# Nanobody substitutions against a TNT 1-94 Pol polyprotein sequence

Target, from the retrovirus-related Pol polyprotein of transposon TNT 1-94 (Mesangiospermae): MASESFVQAAIPRFDGHYDHWSMLIENFLRSKEYWTVVVSRVAEPAAGVVLTDAQKAELKGLKLKDLKAKNYLFQAIDRSILETILCKDTAKHIWDSMKTKYQGTARARR

Starting nanobody, numbered sequentially along the chain: QVQLVESGGGLVQAGGSLRLSCAASGSISSILVMGWYRQAPGKQRELVAAIALYGETVYADSVKGRFTLSRDNAKNTVYLQMNSLKPEDTAVYYCNVFSDYDYWGQGTQVTVSS

Predicted complex (target, then binder):
């Protein structure tokens, strides 16, 4: 049997083991091509910049992609934990909050 | 295995209103984002509006203020209220449902006469 070992059926849920979970989530989001919007915030245009119709459409596409990525993270993270995250404006905000809250347990040994 | 049932399209005079609905059924996990795209003859399919599970929305600039998207999570149904319709809104409107994949409806025709 040699099929589809690279496609996950369901998003990995956070179980309290951040290092393992974050690696699984990164692989999942990369396989669906959402990782770039998680690590790079979708920027708002600078004040006073006039966008062409094509640029406006591209920005809306990126905002939709960010919304989809954010909602993947909502499924991966229990509601009780999500309620502790102060800013959920983007997928990056949620991702960075999880990293800050759960990653730093072994820092003293660096 | 997801089935999308679209309804509410039709012919309407400029300035009129239509309400599109799309119900999703079948073996589907959590529906994260629902919405509508449209495609006019000779043009590429474009986003009209999308709504996430908890209510956050994205609208195309051309429809902001005129179209309102809502969803009923208990029925897995999305609604597009289309007000102040213009001939430029004439297109086939496709329901889109996002969960583990993007699922697409067959499309419903909206025609706005001048």
């Amino acid at each position: 049997m040699a099929s589809e070992s690279f496609v996950q059926a369901a998003i990995p849920r956070f179980d309290g083991h951040y290092d393992h979970w974050s690696m699984l989530i990164e692989n999942f989001l990369r396989s669906k091509e959402y990782w770039t919007v998680v690590v790079s915030r979708v920027a708002e245009p600078a004040a006073g910049v006039v966008l062409t119709d094509a640029q406006k459409a591209e920005l809306k596409g990126l905002k939709l992609k960010d919304l989809k990525a954010k909602n993947y993270l909502f499924q991966a993270i229990d509601r009780s934990i999500l309620e502790t995250i102060l800013c959920k404006d983007t997928a990056k905000h949620i991702w960075d909050s999880m990293k800050t809250k759960y990653q730093g347990t072994a820092r003293a040994r660096r | 295995q997801v089935q999308l049932v679209e309804s509410g399209g039709g012919l309407v005079q400029a300035g009129g209103s239509l309400r599109l609905s799309c119900a999703a059924s079948g073996s589907i996990s959590s529906i994260l984002v629902m919405g509508w795209y449209r495609q006019a003859p000779g043009k590429q399919r474009e986003l009209v509006a999308a709504i996430a599970l908890y209510g956050e929305t994205v609208y195309a600039d051309s429809v902001k203020g005129r179209f309102t998207l809502s969803r009923d999570n208990a029925k897995n149904t999305v609604y597009l209220q289309m007000n102040s319709l213009k001939p430029e809104d004439t297109a086939v409107y496709y329901c889109n449902v996002f969960s583990d994949y993007d699922y697409w409806g067959q499309g419903t025709q909206v025609t706005v006469s001048s």

All structures and binding outcomes here are computational predictions, and none has been measured.

## 1. Glu56Val

The predicted effect of Glu56Val on affinity was strongly detrimental relative to the starting design, the initial reference. Binder Glu56, in CDR2, had lain against target Leu67 and formed a salt bridge with target Lys70. The mutant could not be placed reliably on the target, plausibly because valine offered the lysine no countercharge.

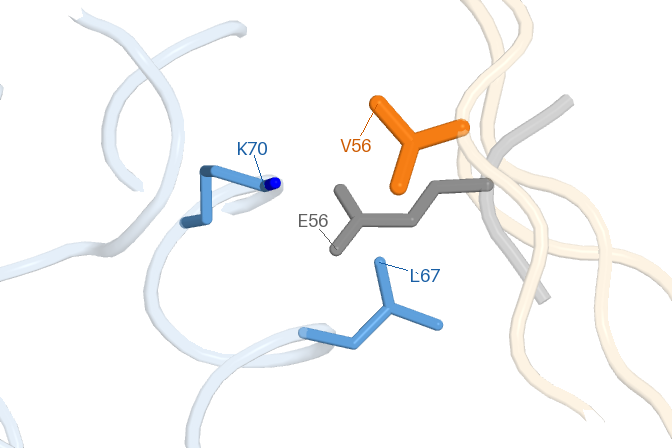
Glu56Val beside target Leu67 and Lys70, with the old side chain gray, the new one orange and target residues blue. Here and below, any dashes link polar atoms that lie close in one sampled model; the text counts only contacts that most of the models share.

## 2. Leu32Tyr

Modelling Leu32Tyr suggested much poorer binding to the target. Binder Leu32, in CDR1, had nestled against the helical target residues Asn71, Tyr72 and Gln75. With tyrosine, no dependable binding arrangement emerged, perhaps because the ring was too large for that space.

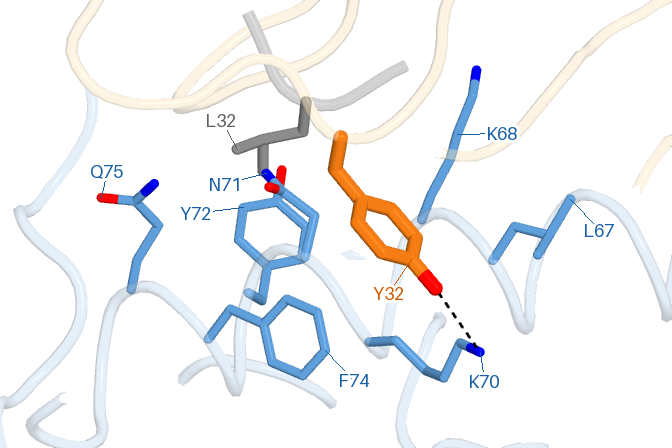
Leu32Tyr amid target residues including Asn71, Tyr72 and Gln75.

## 3. Leu32Asp

With Leu32Asp, the binder likely ranked far below the reference. Aspartate put a charge where leucine had met target Asn71, Tyr72 and Gln75, and the complex again became uncertain. Together with the tyrosine result, this suggested a preference for a medium-sized, nonpolar side chain.

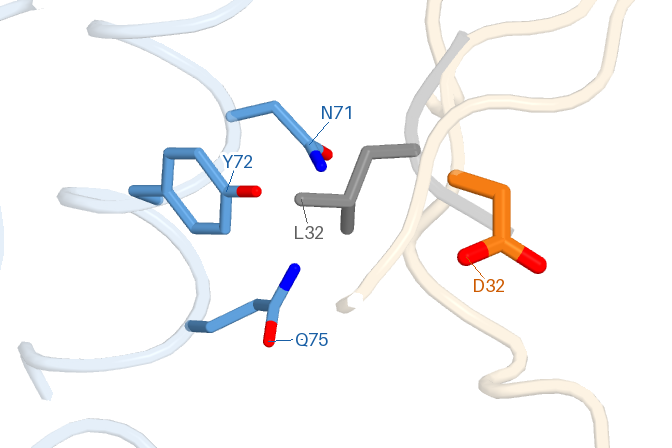
Leu32Asp with target Asn71, Tyr72 and Gln75.

## 4. Ser27Leu + Val58Met

Ser27Leu + Val58Met moved predicted binding upward, and this mutant became the reference. In CDR2, Val58 had only grazed target Lys60 and Leu67, whereas Met58 lay along Lys60, Lys63, Leu64 and Leu67. Its long, flexible side chain appeared to suit the leucines and the hydrocarbon stems of the lysines. In CDR1, Leu27 brushed target Gln8, where serine had made no lasting contact.

Binder Ile28 also gained contact with target Gln8, binder Tyr37 with target Leu64, and binder Asn96 a hydrogen bond to target Lys68. Methionine made the more visible difference, but neither substitution was tested alone.

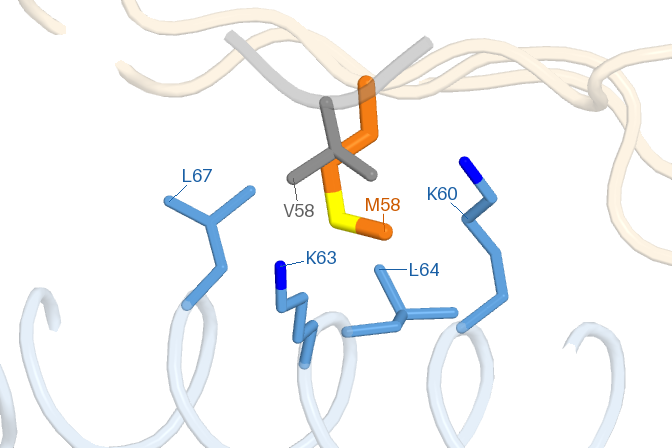
Val58Met with target Lys60, Lys63, Leu64 and Leu67.

## 5. Tyr101Arg + Tyr103Asn

Set against the reference, Tyr101Arg + Tyr103Asn was predicted to bind far more weakly. In CDR3, Tyr101 had rested against target Lys32, and Tyr103 had lightly touched target Gln8. The mutant had no trustworthy placement. Arginine may have repelled the lysine, though the loss of either ring could also have contributed.

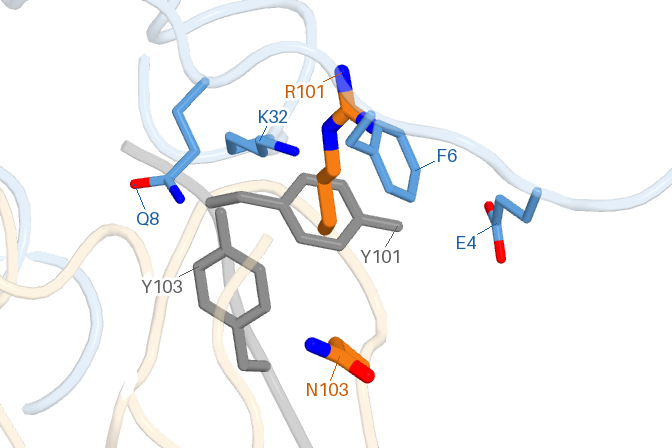
Tyr101Arg + Tyr103Asn laid onto the reference pose, with target Glu4, Phe6, Gln8 and Lys32.

## 6. Ile28Val + Asp102Glu

The expected effect of Ile28Val + Asp102Glu on affinity was detrimental. Ile28 had contacted target Gln8 and hydrogen-bonded to it through the backbone, while Val28 held no stable contact. In CDR3, Glu102 kept the salt bridge to target Lys68 but lacked aspartate's hydrogen bond to target Tyr34, perhaps because it reached too far.

Binder Tyr101 gained contact with target Gln8, while binder Tyr37 and Asn96 lost theirs with target Leu64 and Lys68. Either substitution could have caused the decline.

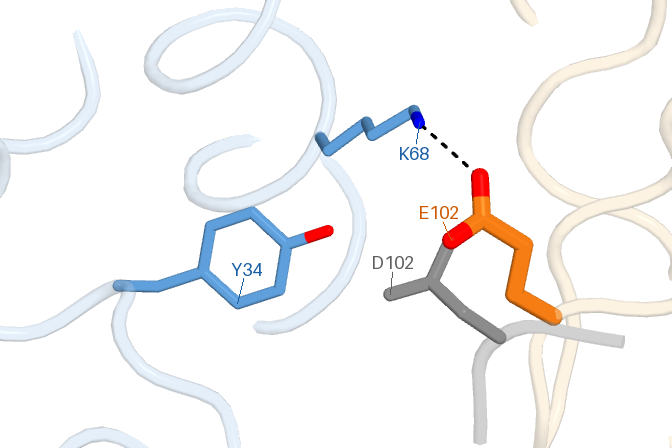
Asp102Glu with target Tyr34 and Lys68.

## 7. Glu56Val

Modelling Glu56Val, now alongside Leu27 and Met58, suggested much poorer binding. Glu56 had still contacted target Leu67 and paired with target Lys70, and its replacement again left the binder's position unresolved. The added contacts nearby evidently did not compensate.

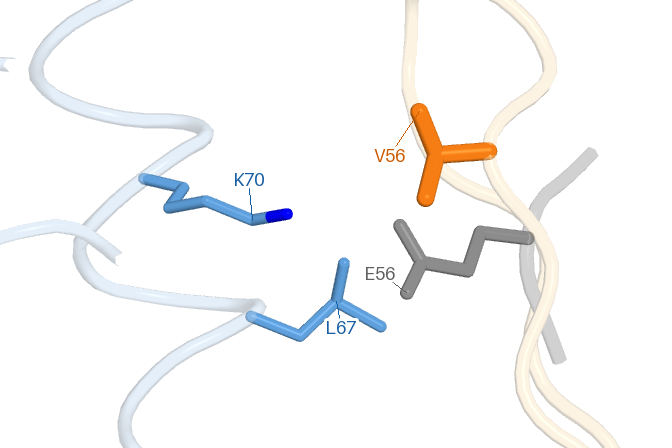
Glu56Val with target Leu67 and Lys70.

## 8. Asp100Glu

With Asp100Glu, the binder likely ranked alongside the reference, which was retained. Asp100, in CDR3, had lain against target Gln8 and hydrogen-bonded to the backbone of target Ala9. Glu100 simply rested against Ala9, and binder Tyr37 and Asn96 lost their contacts with target Leu64 and Lys68. None of the lost interactions therefore seemed essential.

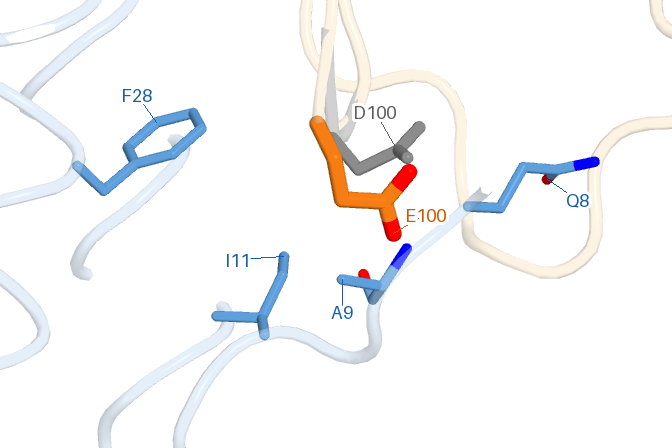
Asp100Glu with target Gln8, Ala9, Ile11 and Phe28.

## 9. Ile28Val + Tyr59Asn

Ile28Val + Tyr59Asn shifted predicted binding downward. Val28 again lost isoleucine's hold on target Gln8. In CDR2, Asn59 preserved tyrosine's backbone hydrogen bond to target Lys60, and binder Lys64 no longer sat near that like charge. The recurring loss at Gln8 made Val28 a suspect, without clearing Asn59.

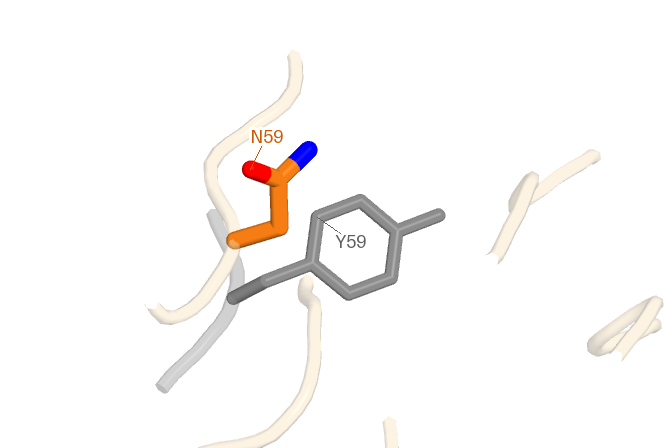
Tyr59Asn, with no target residue close enough to be drawn.

## 10. Leu27Ser + Leu53Arg

Compared with the reference, Leu27Ser + Leu53Arg was far inferior in modelled binding. Restoring Ser27 removed the light touch on target Gln8, and binder Ile28 lost its close fit against the same residue. In CDR2, Leu53 had skimmed target Asn71 and Gln75, while Arg53 skimmed only Asn71. These small changes did not explain so large a drop, although extra positive charge may have been unwelcome near a lysine-rich helix.

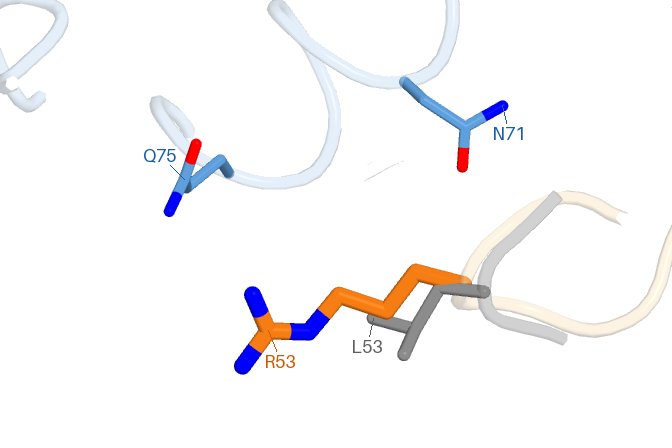
Leu53Arg with target Asn71 and Gln75.

## 11. Ser29Asp + Tyr103His

The predicted effect of Ser29Asp + Tyr103His on affinity was severely detrimental. Ser29, in CDR1, had made only glancing contact with target Gln8 and Ala9, as had Tyr103 with Gln8, yet the mutant yielded no credible complex. Such light contacts offered little explanation. Both mutants that replaced Tyr103 had fared badly, but each carried another substitution.

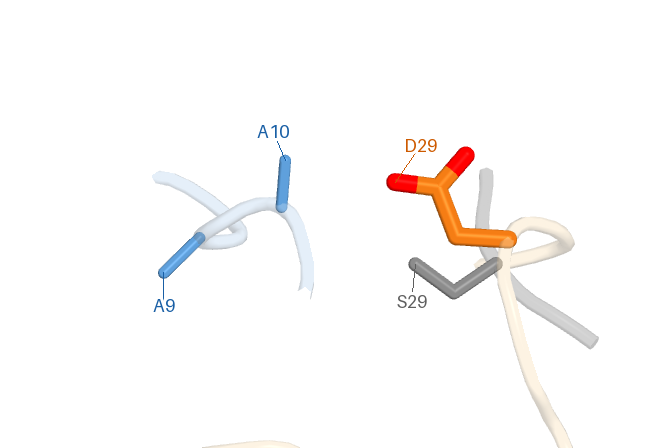
Ser29Asp laid onto the reference pose, with target Ala9 and Ala10.

## 12. Ile28Val + Ala52His

Modelling Ile28Val + Ala52His suggested far poorer binding, with no reliable docking arrangement. Ile28 had engaged target Gln8, and Ala52, in CDR2, had sat against target Leu67. Earlier Val28 mutants had at least stayed in place, so the likelier cause was histidine crowding the helix where a methyl group had fitted.

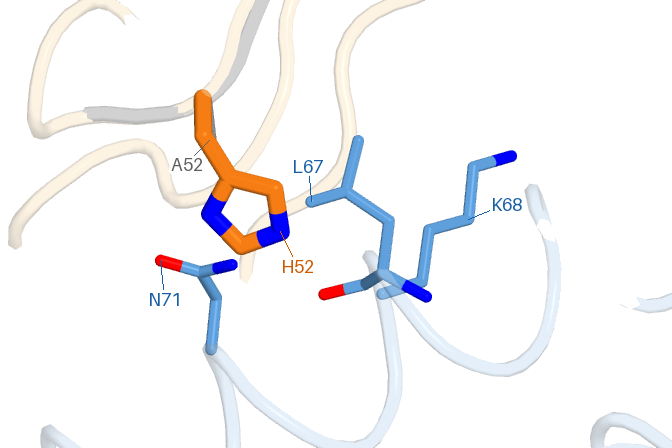
Ala52His laid onto the reference pose, with target Leu67, Lys68 and Asn71.

## 13. Asp100Gly

With Asp100Gly, the binder likely ranked above the reference, and this mutant took its place. Glycine gave up aspartate's interactions with target Gln8 and Ala9 and only brushed target Phe28, Lys32 and Tyr72. Its neighbors took over: binder Ser99 hydrogen-bonded to target Gln8, and binder Tyr101 settled against Gln8 and hydrogen-bonded to the Ala9 backbone. Binder Ile28 lost its close fit against Gln8.

Since glutamate had made little difference here, the gain probably came from removing the acidic side chain or freeing the backbone, letting CDR3 fit the target loop better.

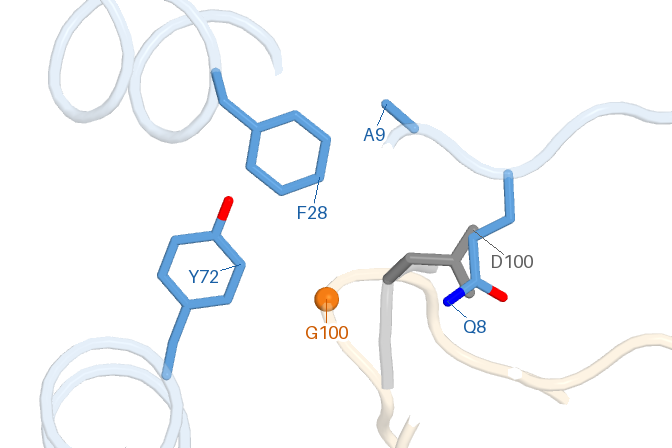
Asp100Gly with target Gln8, Ala9, Phe28 and Tyr72.

## 14. Tyr101Asn

Tyr101Asn left predicted binding essentially level, and the reference was kept. Tyr101 had contacted target Gln8, Phe28 and Lys32 and hydrogen-bonded to the Ala9 backbone. Asn101 instead met target Phe6 and hydrogen-bonded to Lys32.

Binder Ser99 and Tyr103 lost their hydrogen bonds to target Gln8, but the backbones of binder Gly26 and Ile28 formed new ones, with Ile28 again lying against it. CDR1 thus appeared to compensate for CDR3, making the ring at 101 dispensable in this setting.

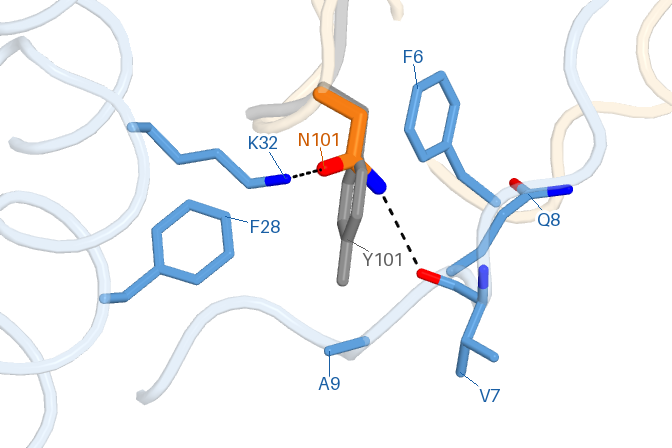
Tyr101Asn with target Phe6, Val7, Gln8, Ala9, Phe28 and Lys32.

## 15. Ser29His + Glu56Leu

Set against the reference, Ser29His + Glu56Leu was predicted to be a far inferior binder, and its placement was uncertain. Ser29 had by now formed a hydrogen bond to target Gln8, while Glu56 still met target Leu67 and Lys70. Leucine, like valine, could not form the salt bridge, which fitted the earlier results, though the bulkier His29 may have added to the damage.

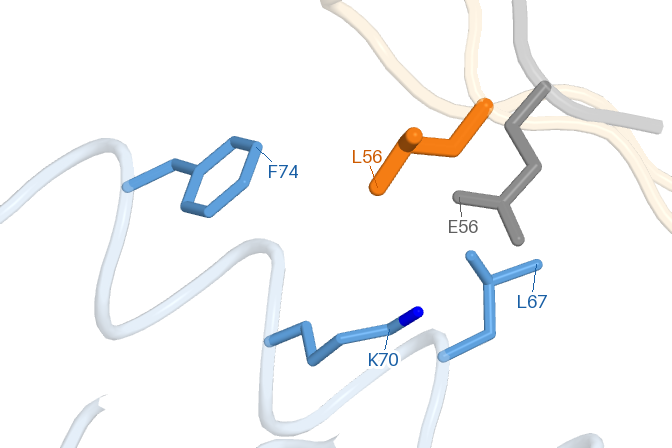
Glu56Leu with target Leu67, Lys70 and Phe74.

## 16. Leu53Pro

The expected effect of Leu53Pro on affinity was strongly detrimental. Leucine had only grazed target Asn71 and Gln75, and proline still grazed Asn71. Farther away, framework Tyr37 and Leu47 of the binder lost contact with target Leu64, and binder Asn96 lost its hydrogen bond to target Lys68. Binder Phe98 gained contact with target Tyr72, and Gly100 a backbone hydrogen bond to it. Proline may have distorted CDR2 and shifted the whole binder.

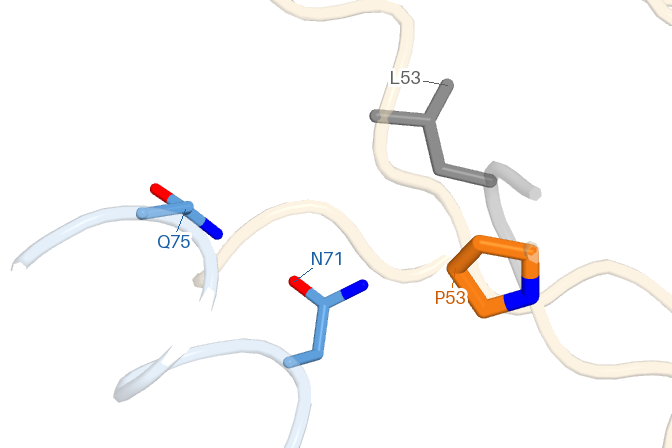
Leu53Pro with target Asn71 and Gln75.

## Final design and what the predictions favored

The best design carried Ser27Leu + Val58Met + Asp100Gly. It was predicted to bind far better than the starting nanobody, with moderate confidence in its interface.

Final sequence: QVQLVESGGGLVQAGGSLRLSCAASGLISSILVMGWYRQAPGKQRELVAAIALYGETMYADSVKGRFTLSRDNAKNTVYLQMNSLKPEDTAVYYCNVFSGYDYWGQGTQVTVSS

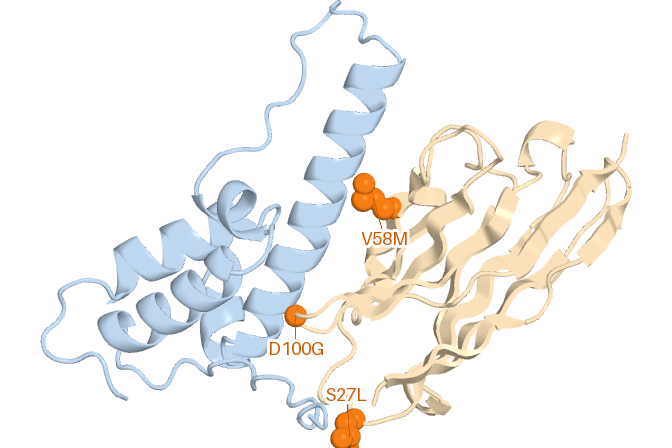
The whole final complex, with the target pale blue, the binder pale orange and side chains that differ from the start as orange spheres.

Along the target helix from Lys60 to Gln75, the predictions favored close nonpolar contacts flanked by acidic side chains. The best-supported binder positions were Leu32, against target Asn71, Tyr72 and Gln75, and Glu56, paired with target Lys70. Small Ala52 against target Leu67 and long Met58 near target Leu64 also seemed suitable, as did Asp102 between target Tyr34 and Lys68, though these were only changed in pairs. Binder Val33, Tyr37, Leu47, Tyr54 and Phe98 supplied further hydrophobic contact and Asp61 paired with target Lys60, but none was varied.

At the target loop around Gln8 and Ala9, the predictions favored glycine at binder position 100, with hydrogen-bonding neighbors such as Ser29, Ser99 and Tyr103. Position 101 accepted tyrosine or asparagine.

The substitutions most clearly disfavored were tyrosine or aspartate at binder position 32, valine at 56 and proline at 53. Evidence from paired substitutions also argued for caution with bulk at 52, arginine at 53 or 101, valine at 28, and replacing Ser29 or Tyr103.